Designing a minibinder for phosphocarrier protein HPr

The target is phosphocarrier protein HPr: MLERELTVSNRLGLHARATAKLVQTLAPFRCNVTMAAKGREINAKSIMGVMLLAAGQGTPVTVRINGEDEAAAMEAVVGLFERRFDEDS

The starting minibinder is: GKEEKEVNFVARKVKRAIEENPDDPKAVREFIELFMKDAREEIKKNGKDGEPYREFLELLESYLN

The predicted pose of the binder on its target:
Amino acid sequence: MLERELTVSNRLGLHARATAKLVQTLAPFRCNVTMAAKGREINAKSIMGVMLLAAGQGTPVTVRINGEDEAAAMEAVVGLFERRFDEDS
Amino acid sequence: GKEEKEVNFVARKVKRAIEENPDDPKAVREFIELFMKDAREEIKKNGKDGEPYREFLELLESYLN
Repeated sequence: MLERELTVSNRLGLHARATAKLVQTLAPFRCNVTMAAKGREINAKSIMGVMLLAAGQGTPVTVRINGEDEAAAMEAVVGLFERRFDEDS
Repeated sequence: GKEEKEVNFVARKVKRAIEENPDDPKAVREFIELFMKDAREEIKKNGKDGEPYREFLELLESYLN
């Protein structure tokens, strides 16, 4: 199991488009992925779950990944956060 | 209840996202299908308490027609 704290840095946060990109990025991995923020913990492969997280810009998110491909999945998630979900700000 | 409130919150966000991105129908379809998948799973999981998810699924299907 891997655990990492990441910060939502794109201006709009985990709104619909960013959430879709996160869920689609995680879909090919076999591992279990959870994200926790604002007192809520959700399955990061569930778009409804991630939408309910409603993490805005600046929100710290704890990502936990457990499975055989956990290292590749964490690299993909970290990269997505670092690129601000490919949004301009 | 709680399920209804959560579904209504998500439904408002989905509607807004579709309205803001009208010129990319492939992306909109893929986006809607992610929610349909989850709604179907929640309907199975919740049995008779799954009606808000069933209503949500109907709304999502209407966007694809």

Every structure and binding outcome here comes from computation rather than experiment.

What does K2R do to binding? It leaves predicted binding essentially unchanged. Neither lysine nor arginine at this spot in the binder's first helix makes lasting contact with HPr, and the starting design remains the baseline.

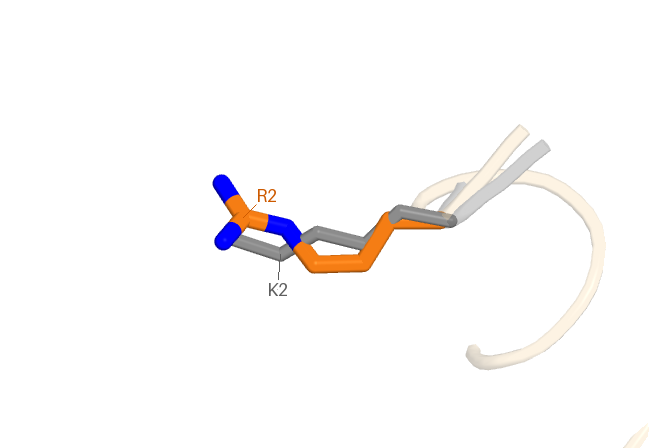
K2R, with no target residue near enough to draw; close-ups show old side chains in gray, new ones in orange and target residues in blue. In every panel, a dashed line is a polar contact in that particular model; a bond that most other predictions lack is treated as absent in the text.

How does E6W+D38L compare with the baseline in affinity? It is predicted to fall far short, with no reliable binding arrangement. In the baseline, the binder's E6 forms a salt bridge with HPr's R40, while D38, in the second helix, hydrogen-bonds to HPr's S46 and the backbone of I47 and M48. Neither replacement can reproduce that acidic chemistry.

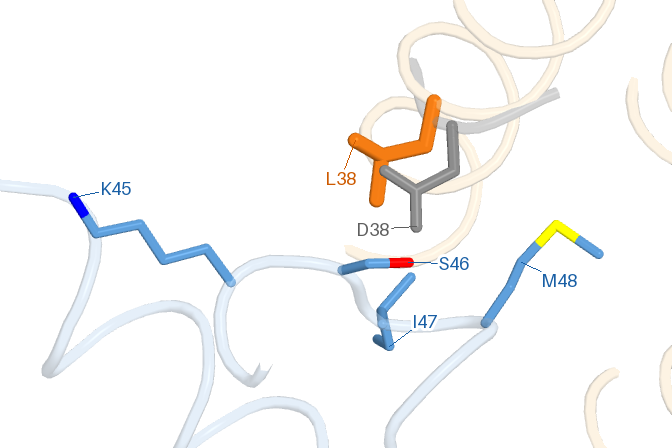
D38L, overlaid on the baseline pose, beside the target's S46, I47 and M48.

Does V7I+V10F make the binder weaker? No, it is predicted to be stronger, and becomes the baseline. In the first helix, V10 rested against HPr's L52, whereas the larger F10 also reaches M48. I7 has no lasting contact, so the ring is the likelier contributor. The gain comes despite losing the binder's E6 salt bridge.

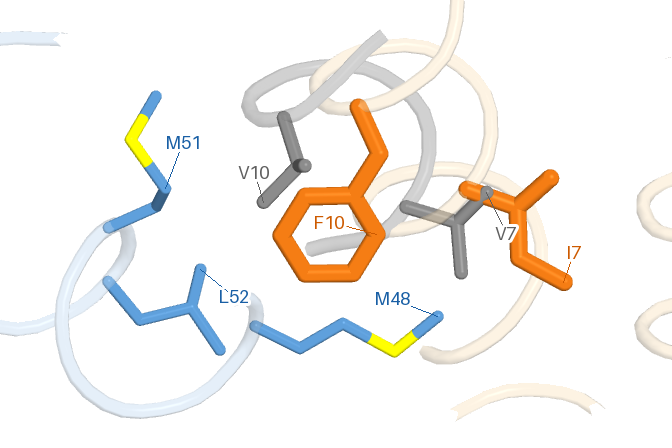
V7I and V10F near the target's M48, M51 and L52.

Would D24N+D38P help or hurt? It would hurt badly in the prediction, leaving no credible pose. The binder's loop residue D24 only grazed HPr's R17. Proline at 38 removes the hydrogen-bonding side chain and probably distorts the second helix too.

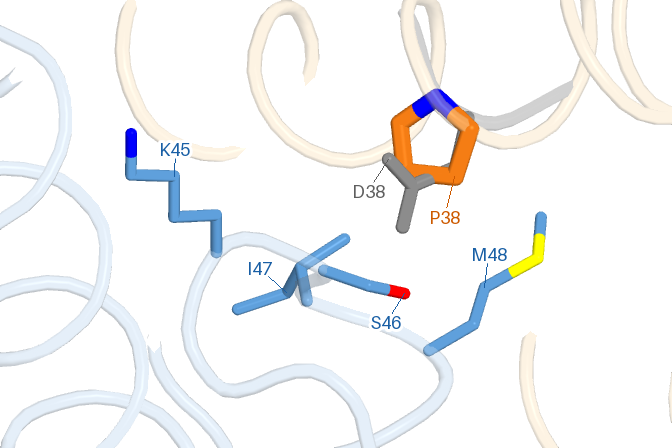
D38P, overlaid on the baseline pose, beside the target's S46, I47 and M48.

How would binding shift with A39I? It would likely weaken sharply. Both side chains merely brush HPr's M48, but the binder's F56 loses M48 and its E6 loses L52. A branched residue beside D38 may crowd the helices and disturb their fit.

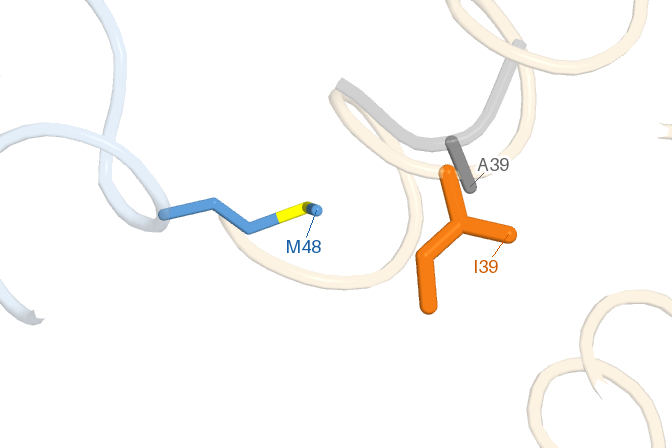
A39I beside the target's M48.

Will HPr be bound less tightly after N21L+F35N+K37A? Yes, far less tightly by prediction, and no dependable pose emerges. The mutant gives up the binder's N21 hydrogen bond to HPr's R17 and the F35 ring that lay against HPr's I47 and M48. Either loss could matter more than trimming the peripheral K37.

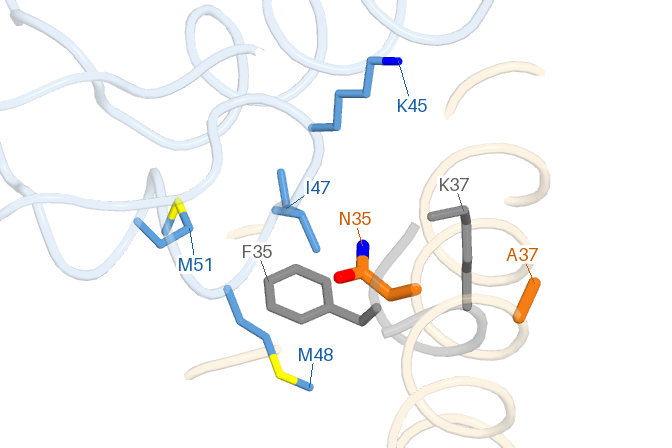
F35N and K37A, overlaid on the baseline pose, near the target's K45, I47, M48 and M51.

What does F10M do to binding? It greatly impairs predicted binding. Methionine keeps contact with HPr's M48 but lets go of L52, and the return of the binder's E6 salt bridge does not compensate. A flexible chain seems a poor substitute for a broad ring here.

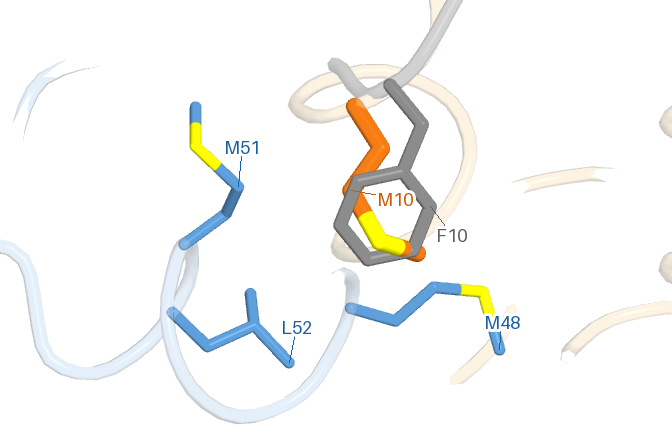
F10M beside the target's M48, M51 and L52.

How does K37Y measure up to the baseline? Its computed affinity is a close match, and the baseline stays. The binder's lysine only skimmed HPr's K45, and tyrosine finds no stable partner, suggesting this position contributes little.

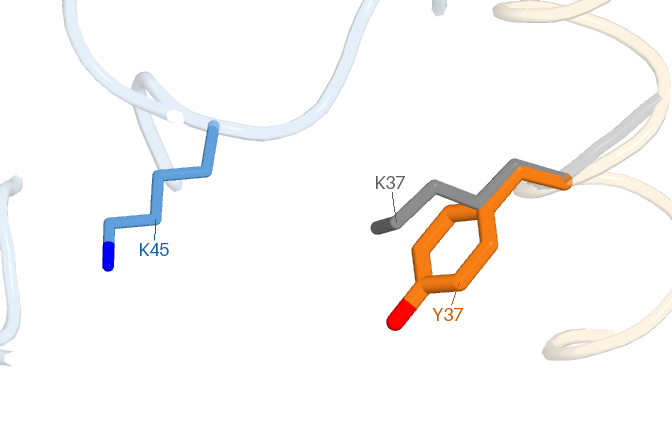
K37Y near the target's K45.

Does K13E+L34V+Y53L weaken the binder? Yes, the modelled binding is much weaker, and the pose shifts. The binder's L34 had nestled against HPr's A20, V23, Q24 and I47, while the shorter valine just grazes M51 and L52. Binder position 13 trades HPr's M51 for I47, and position 53 loses M48. With hydrogen bonds from the binder's N21 and D38 also lost, no single mutation can be blamed.

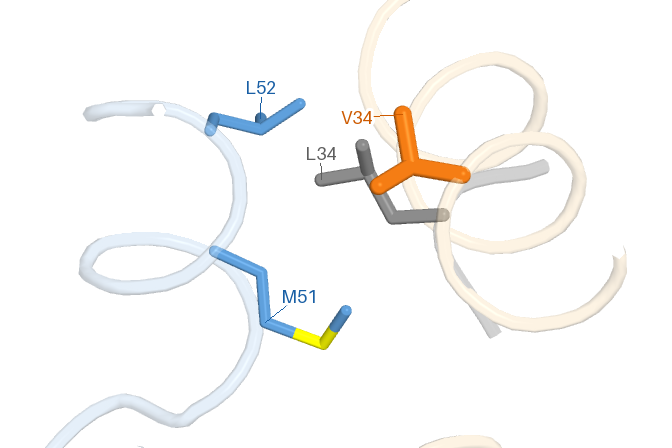
L34V near the target's M51 and L52, with the baseline binder overlaid on the new pose.

Would F10L+D38E help or hurt the interaction? It is predicted to hurt. Leucine still touches HPr's M48 and L52, though with a smaller surface. Glutamate keeps the hydrogen bonds to HPr's S46 and the I47 backbone but loses the one to the M48 backbone, perhaps because it is too long.

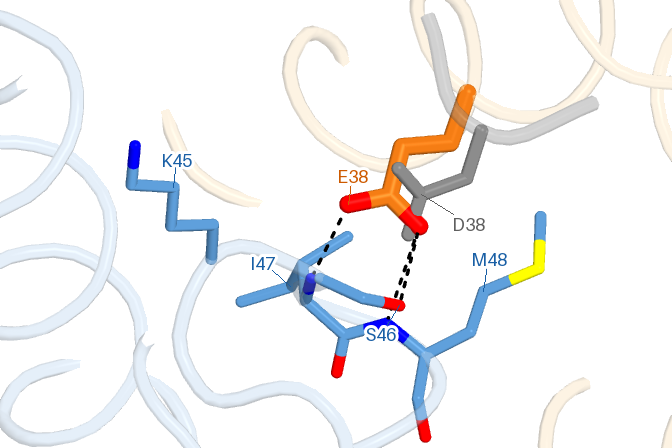
D38E beside the target's S46, I47 and M48.

How would binding shift with E30Y+F35Q? It would be expected to weaken drastically, with no convincing pose. The binder's E30 was only in passing contact with HPr's Q24, but F35 covered I47 and M48. As with asparagine earlier, a polar amide probably suits that greasy patch poorly, though neither substitution is tested alone.

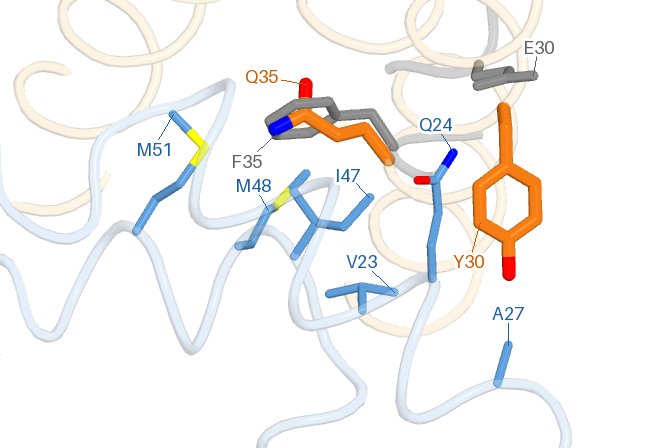
E30Y and F35Q near the target's Q24, I47 and M48.

Will HPr be held less tightly after N8G+E30L+E42K? No, more tightly according to the prediction, and this mutant becomes the baseline. In the binder's second helix, L30 settles against HPr's A20 and Q24, and K42 reaches M48, where the glutamates offered little or nothing. Position 8 stays clear of the target. Added nonpolar contact, including lysine's hydrocarbon stem, plausibly explains the shared gain.

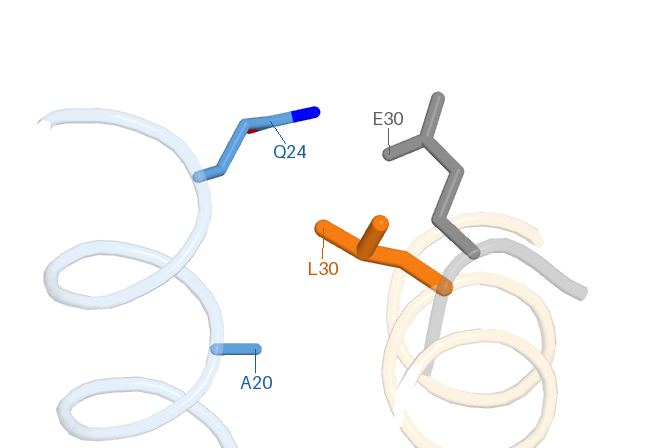
E30L beside the target's A20 and Q24.

What does F10R do to binding? It severely impairs predicted binding, and the complex no longer models reliably. The ring that lay across HPr's M48 and L52 gives way to a charged group, which is probably costly to bury there.

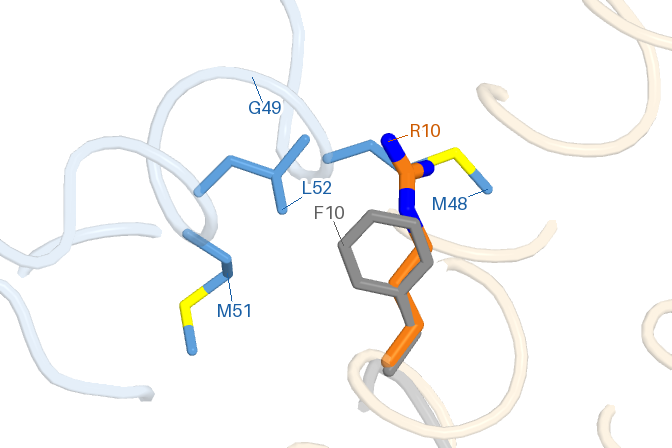
F10R, overlaid on the baseline pose, near the target's M48, M51 and L52.

How does A17V+K42Y compare with the baseline? Its predicted affinity falls well below it. Valine at binder position 17 only brushes HPr's A16, as alanine did, and tyrosine drops the contact K42 had with M48. The binder's F31 and F56 also lose HPr's M51 and M48 respectively, hinting that the extra bulk unsettles the fit.

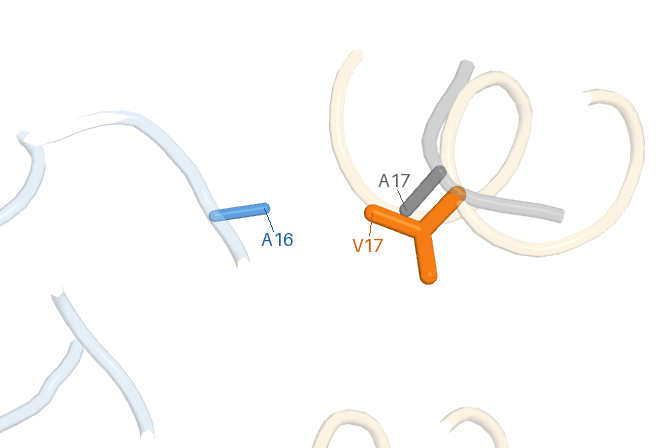
A17V beside the target's A16.

Does D38E+F56V make for a weaker binder? Yes, far weaker in the model. Glutamate again misses the hydrogen bond to the backbone of HPr's M48, and valine in the third helix no longer reaches that methionine as F56 did. The binder's N21 also loses its bond to HPr's R17.

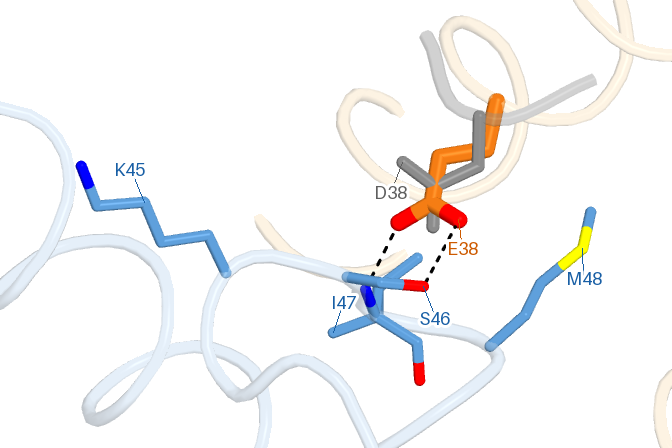
D38E near the target's K45, S46, I47 and M48.

Would A27F help or hurt? It is predicted to help, and it joins the baseline. Alanine, early in the binder's second helix, scarcely reached HPr's R17, whereas phenylalanine lies against both A16 and R17. The ring probably fills spare room at the interface's edge, where arginine's long side chain makes a good resting surface.

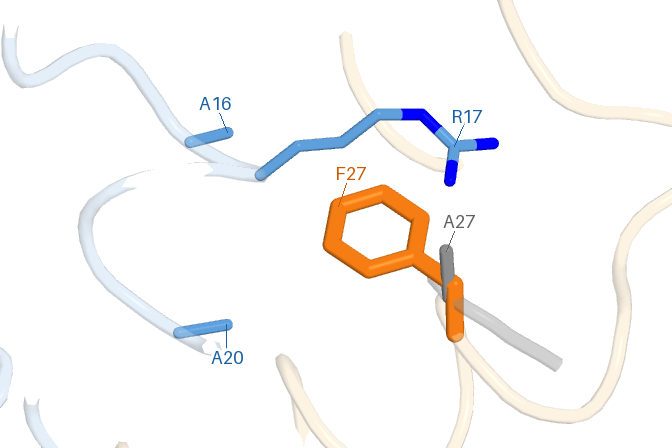
A27F beside the target's A16, R17 and A20.

How would binding shift with E6I+F10I? It would likely weaken. Binder position 6 touches HPr's L52 either way, but I10 keeps only L52 and loses M48. The binder's K42 comes away from M48 too, and its F9 from M51. This fits a preference for the ring at 10, though E6I may contribute.

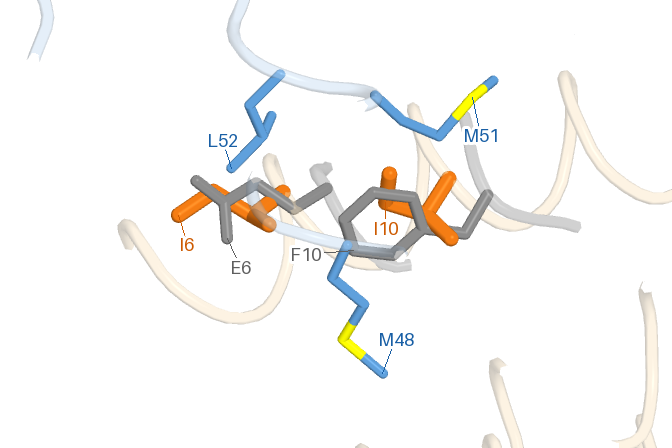
E6I and F10I near the target's M48, M51 and L52.

The best design carries V7I+N8G+V10F+A27F+E30L+E42K and is predicted to bind far better than the start, with a confidently modelled interface. Its sequence is: GKEEKEIGFFARKVKRAIEENPDDPKFVRLFIELFMKDAREKIKKNGKDGEPYREFLELLESYLN

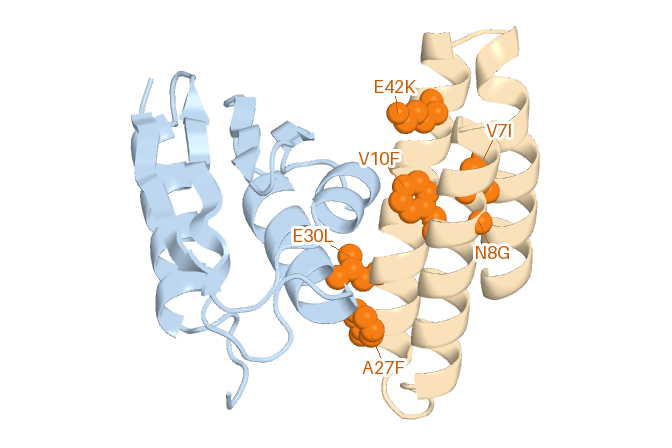
The final complex, with the target in pale blue, the binder in pale orange and the mutated side chains as orange spheres.

So what does HPr want from a binder? The predictions favor broad nonpolar coverage of its I47, M48, M51 and L52. On the binder, phenylalanine is the preferred residue among those tried at 10, supported by rings at 9, 31, 35, 53 and 56 and the long side chains of K13 and K42. Along HPr's helix from A16 to Q24, they favor a ring at binder position 27 and leucines at 30 and 34.

The favored polar anchor is the binder's short, acidic D38, bonding to HPr's S46 and the backbone of I47 and M48, although every replacement came with another mutation. The binder's N21 and D24 hold HPr's R17 by a hydrogen bond and a salt bridge. The predictions argue against charge or a flexible chain at 10, polar residues at 35, a branched residue at 39, and shrinking the side chains that cover M48.